Designing a minibinder against a Planctomycetales biotin ligase

A helix-borne tryptophan, with a proline right beside it, is the landmark of this site on biotin--[biotin carboxyl-carrier protein] ligase from Planctomycetales. The sequence used may be only one domain of the enzyme. All structures and binding effects here come from computation, and none has been measured.

Target: MNADDINVEDGGLPFDLERIIAETFVGEVDYHETVDSTNDVALAHCRRRAVDGPLLVLAAQQTRGRGRGANSWWSVAGSLTFSLIISPTGLGVSQERWPQASLTTGLSVCLALDHVVPGIRSALKWPNDVFLNGGKVCGILVEVAEGSTQSLVLGIGINVNNSFVDAPPELTTIATSLADATGREFDRTEVLIALLKQFETQFRRLAANDPQLPADWLQRCALRGLTVTIETPTHRTTGRCAGIDPQGALVLETVEGPERFFGGVITSFE

Starting minibinder, 77 residues: MPREFKTIEEVREAVEKVLEKYGRPPGNDSLPYSMAKSFLKEYEDAAAAGKIDAEKERAAIAEIGALLNMADPPPPR

Backbone model:
Amino acid sequence: MNADDINVEDGGLPFDLERIIAETFVGEVDYHETVDSTNDVALAHCRRRAVDGPLLVLAAQQTRGRGRGANSWWSVAGSLTFSLIISPTGLGVSQERWPQASLTTGLSVCLALDHVVPGIRSALKWPNDVFLNGGKVCGILVEVAEGSTQSLVLGIGINVNNSFVDAPPELTTIATSLADATGREFDRTEVLIALLKQFETQFRRLAANDPQLPADWLQRCALRGLTVTIETPTHRTTGRCAGIDPQGALVLETVEGPERFFGGVITSFE
Amino acid sequence: MPREFKTIEEVREAVEKVLEKYGRPPGNDSLPYSMAKSFLKEYEDAAAAGKIDAEKERAAIAEIGALLNMADPPPPR
């Protein structure tokens, strides 16, 4: 029997909440067995009160997860689904750097996965996805907390122990999990602790304007060197991706010269 | 060339123009736009409460304008 065969019928939670608080910068955990969306719960916290320290909204299952725009985050048993409320100003992150929060979160995920699974190398798909073996392993949704200019909500969904062999067809060709990629099962509390430690470290680097941080984004950029098509409100652009620049922009080289993007929808890449 | 905003009315018009280009509230499609919209609302609430001086207005115009230039950059010619 390995450590993952814990008998939850003895009244234990599927996560070790005391350990999360003791080992990370999280000061409060709001745990839900089932919730519509952890981001919506987190945004509701921000509307009711000032949230000074990091507050973790953790769900065993999410039924109506939200992605970027109208996209949905698909969640099944064995995934890790949570939202983290942070005060970027409390971490020393000026508002001009907030647009870099998604890349900083994505890098944090990549580094945590490297720690949990030595020898595995995940990649950032600008601006808010993490890929492993060509499939999406993590989706990120950063939202501004209405009624508070001091808070960001980092919504994170990670495919840990869930398998995509039985998933709807639209997901089986584009998604993966840590378990599918490695043949191993993982302790989700351990994965979450590794993530939370990286969030603190990487957001402190963002606050310090660490000159190595943009290099780390670039080294992980899944789109670098590919022909990428991006759609913005103004136009649709195709070019060779040069990577991510120091301000967090995606850079495409086009026949008319380099173009920089701080947002948009990647509609193709090859 | 990034747009330079001189007044809060120019900022408000630009926020509305981005909404028109998306054809729906962009929301989660553009974090810079979501920030610009939220910060504009906070500014307007504070102005209605009589809590805005000229320095705060200039700071808001500059900050929200920078976010709008990220969210809706000019086309490349």

Step 1. K21->F replaces a lysine in the binder's first helix that rests against target P233. The result is a large predicted gain, and this variant becomes the current lead. F21 keeps the P233 contact and extends to target E231, T232 and V265, while binder S34 picks up a hydrogen bond to the backbone of target V144. A rigid aromatic ring probably covers this patch better than a flexible, charged chain.

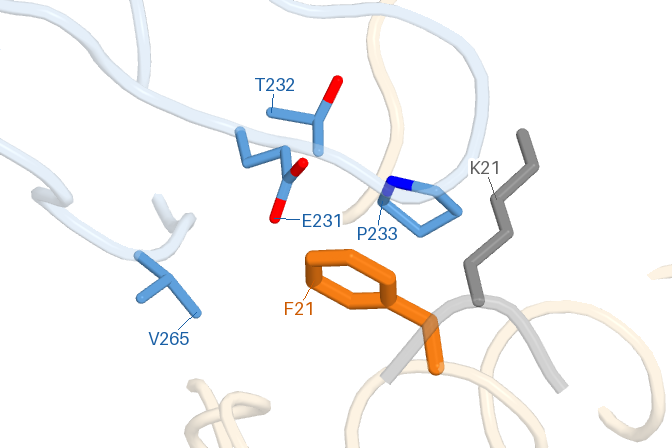
K21->F beside target E231, T232, P233 and V265, with the old side chain gray, the new one orange and target residues blue. Only one of the repeated predictions is pictured each time, with dashes for its possible hydrogen bonds; only those that persist from model to model count as bonds in the text.

Step 2. D29->L changes a binder loop aspartate that lies close to the like charge of target E143. Predicted affinity is far lower, and the model cannot place the variant with confidence. Removing a repulsion looks attractive, but the loop may need a polar residue to hold its shape. Without a reliable pose, that remains a guess.

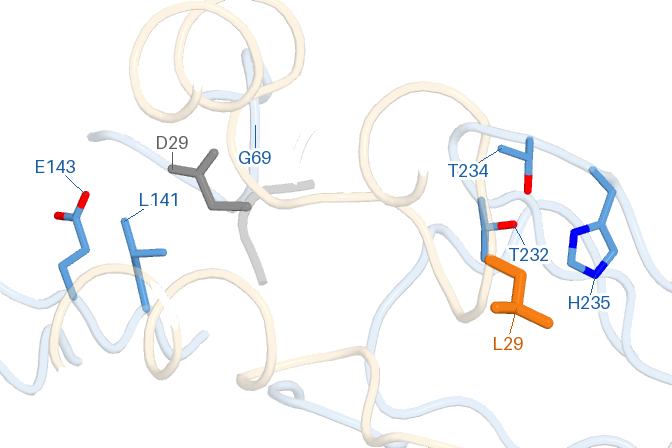
D29->L with target L141 and E143 among the surrounding residues.

Step 3. S38->Y affects a serine in the binder's second helix that touches target V144 and hydrogen-bonds to the backbone of A145, G147 and S148. This brings a predicted loss. The tyrosine lies against target V144, A145, E146 and Q150, but those hydrogen bonds are gone, and binder F39 and K41 lose contact with the same loop. Its bulk probably pushes the loop away.

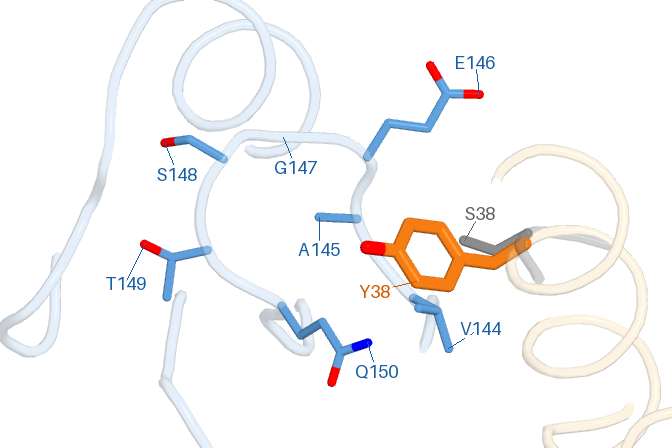
S38->Y along the target stretch from V144 to Q150.

Step 4. P32->L swaps a second-helix proline that only grazes target P99 and F262. A large predicted loss follows, with no dependable pose. So light a contact does not explain that. Proline may be setting the local backbone geometry, or there may be no room for leucine.

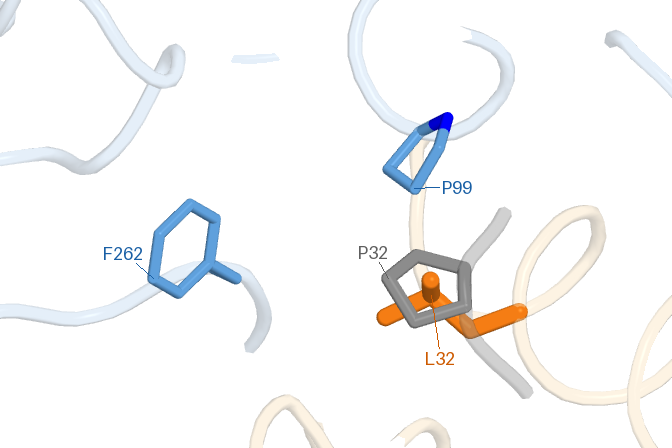
P32->L near target P99 and F262.

Step 5. E42->L replaces a second-helix glutamate lying against target T149. Predicted affinity is essentially unchanged, so the current lead stays. Leucine touches the same threonine, which suggests that the charge matters little here.

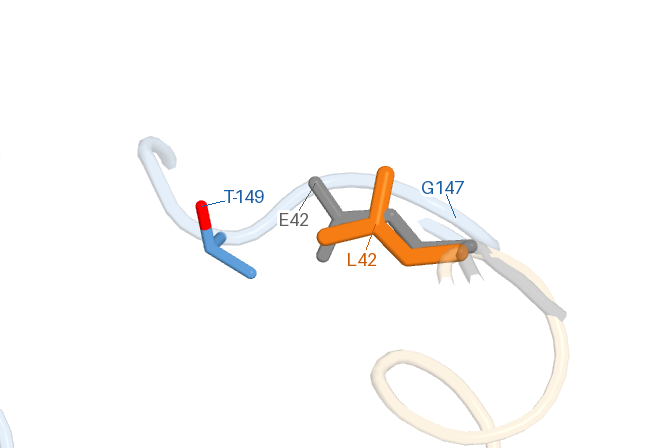
E42->L next to target G147 and T149.

Step 6. S38->D returns to the serine that bonds to the backbone of target A145, G147 and S148. The predicted loss is large, and no trustworthy pose emerges. Aspartate is fairly small, but it cannot donate a hydrogen bond as serine does, and it brings negative charge near target E146. Together with step 3, this suggests that the loop wants a small, neutral hydroxyl.

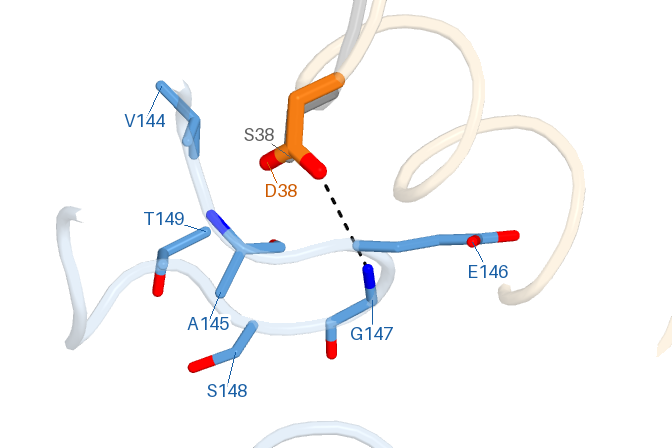
S38->D beside target residues V144 through T149.

Step 7. P76->D alters a proline in the binder's tail that sits on target E259. Predicted affinity is lower. The aspartate only brushes target E256, P258 and E259, and binder P73 loses its backbone hydrogen bond to target T234. An acid is likely unwelcome among these glutamates, and the tail may also miss the stiffness of proline.

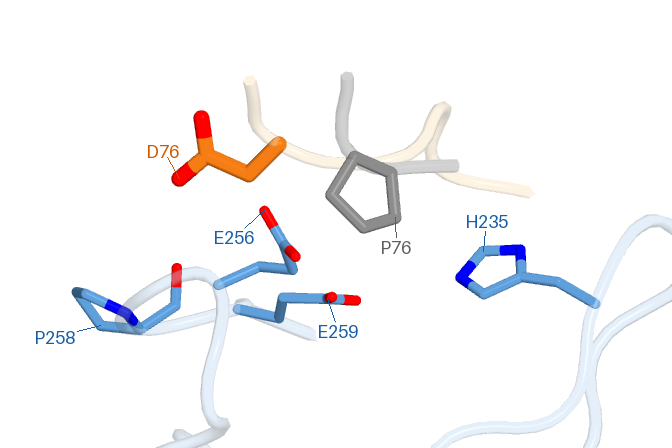
P76->D near target H235, E256, P258 and E259.

Step 8. P25->H/N28->E/K37->R makes three replacements together. In the binder's first loop, P25 touches target A70 and N28 touches R68 and V265, while K37 in the second helix forms a salt bridge with target E146. The combination gives a predicted gain and takes over as the current lead. H25 and E28 both contact V265, and R37 keeps the salt bridge. Binder K17 now reaches target P233 and T234, and binder P75 meets T234, although P73 gives up its hydrogen bond there. Better coverage of these loops may be the reason, but no single replacement can be credited.

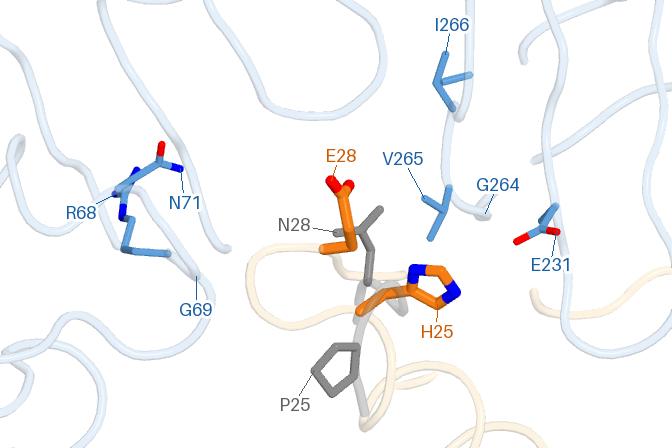
N28->E and P25->H with target R68, G264 and V265 among the residues shown.

Step 9. F21->H/L31->V/F39->S changes three hydrophobic binder residues. F21 covers target E231, T232, P233 and V265, L31 sits on P99, A101 and V142, and F39 lies against Q95 and T149. Together they produce a predicted loss. H21 keeps the same partners, V31 trades A101 for W98, and S39 hardly reaches T149. Reduced nonpolar burial is a plausible cause, though the individual effects cannot be separated.

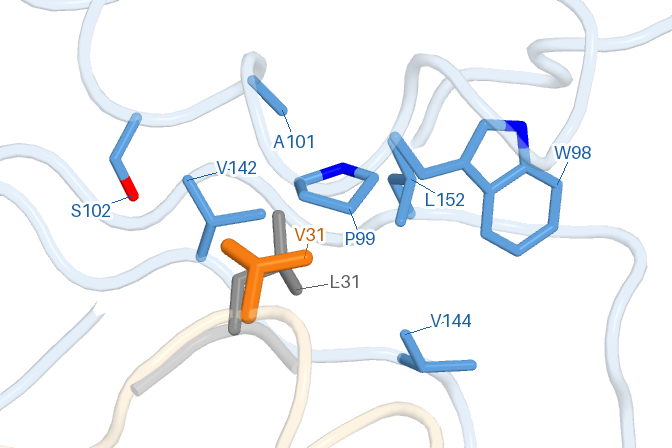
L31->V among target W98, P99, A101 and V142.

Step 10. A48->E replaces a second-helix alanine that makes no lasting contact with the target. The prediction hardly moves, and the replacement is not kept. Glutamate finds no steady partner either, as expected for a position outside the interface.

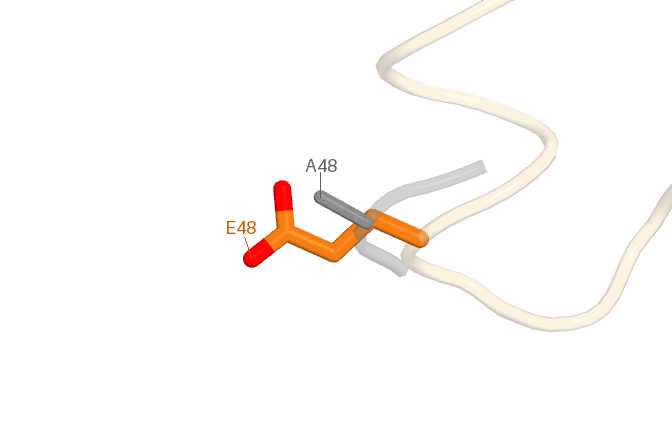
A48->E, with no target residue close enough to draw.

Step 11. V18->L lengthens a first-helix side chain that touches target P233. Predicted affinity is higher, making this the current lead. L18 has the same partner, and binder E42 adds a contact with target G147, while binder D29 shows up near the like charge of E143. Leucine may fit the proline more snugly or stabilize the helix better than valine, but the contacts alone do not settle it.

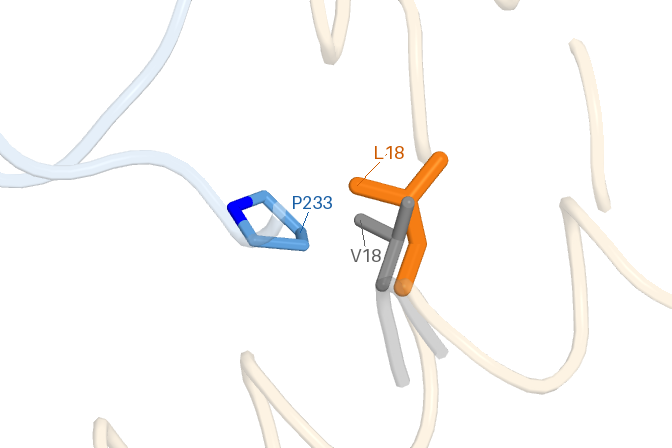
V18->L against target P233.

Step 12. S30->N/E42->L/A71->V combines a loop position with two helical ones. Binder S30 skims target F262, G263 and G264, E42 touches G147 and hydrogen-bonds to T149, and A71 in the third helix grazes T232 and G263. The outcome is a predicted loss. N30 and V71 remain marginal contacts, L42 keeps only G147, and binder P73 comes off target F261. E42->L was neutral on an earlier lead, which casts some suspicion on the other two, although the lost hydrogen bond could also count.

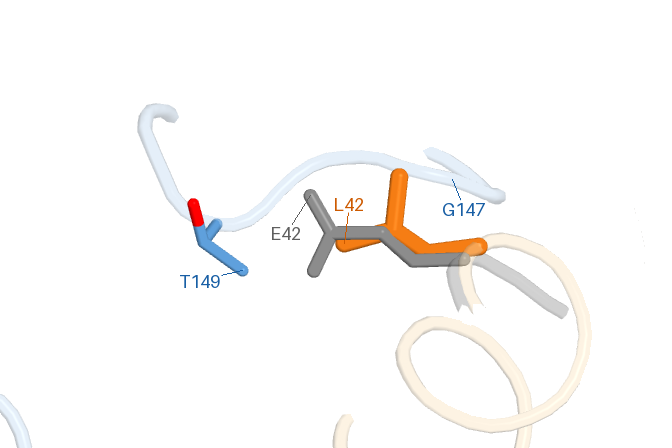
E42->L beside target G147 and T149.

Step 13. D29->N/S30->N/A71->V alters the binder aspartate near target E143, along with the residues that lightly touch target F262 to G264 and T232. Predicted affinity comes out lower. N29 removes the repulsion, touches target L141 and makes a backbone hydrogen bond to N128, and N30 bonds to the backbone of F262. Yet binder P73 again leaves target F261. The S30->N/A71->V pair shared with step 12 may be disturbing the tail, so D29->N cannot be judged by itself.

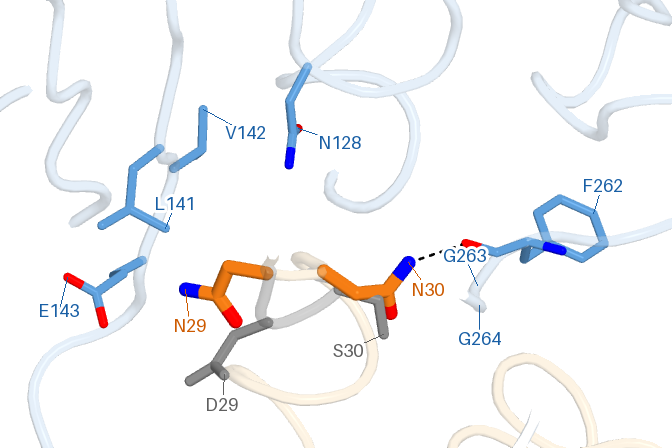
D29->N and S30->N near target N128, L141, E143 and F262.

Step 14. F21->H/M70->Q/R77->Y changes the binder's ring over target P233 and V265, its third-helix methionine on P99 and F262, and its terminal arginine, which just reaches E256. The model predicts a large loss. H21 keeps its neighbors and bonds to the backbone of target E231, and Y77 settles against E256. However, Q70 loses P99, and binder L31 loses target A101. Making two hydrophobic contacts more polar probably costs more than the additions repay, though no replacement is isolated.

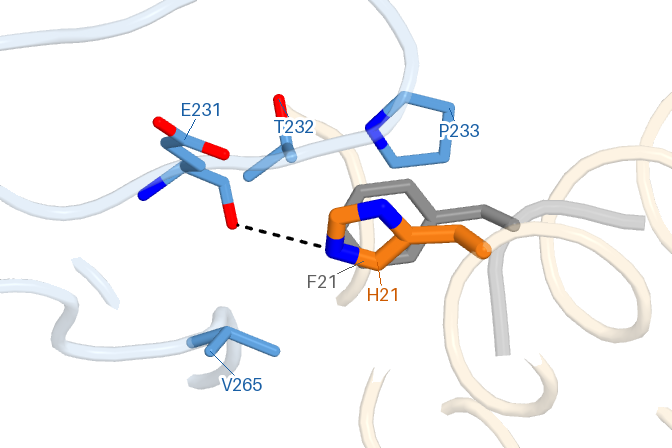
F21->H beside target E231, T232, P233 and V265.

The best design overall is the lead from step 11, carrying V18->L/K21->F/P25->H/N28->E/K37->R. Its predicted affinity is far higher than that of the starting design, and its interface is modelled with confidence.

Final sequence: MPREFKTIEEVREAVEKLLEFYGRHPGEDSLPYSMARSFLKEYEDAAAAGKIDAEKERAAIAEIGALLNMADPPPPR

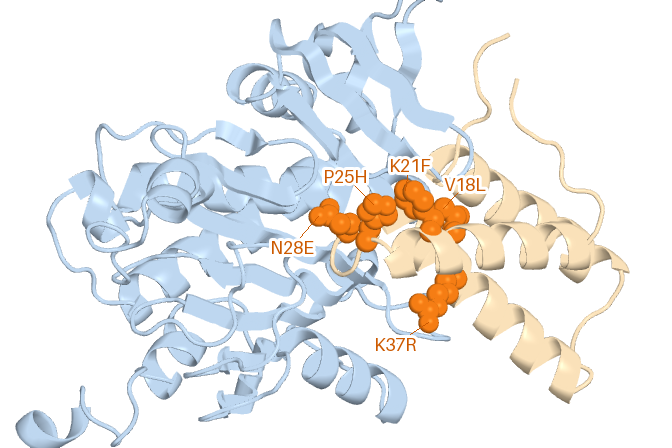
The final complex, with the target pale blue, the binder pale orange and side chains that differ from the start as orange spheres.

What the predictions favor is hydrophobic cover on two target patches. Around target P233 and V265, that means phenylalanine at binder position 21 and leucine at 18, supported by H25 and E28, the latter forming a salt bridge with target R68 in the final model. Around target W98, P99, V142 and F262, it means nonpolar binder L31, M35 and M70, with F39 alongside on target Q95 and T149, though these were changed only in groups or not at all. The target loop from V144 to S148 favors a small hydrogen-bonding serine at binder position 38. The predictions also favor keeping binder prolines 32 and 76, while positions 42 and 48 tolerate the replacements tried singly. They argue against bulk or negative charge at 38, leucine at 29, an acid at 76, and enlarging 30 and 71 together.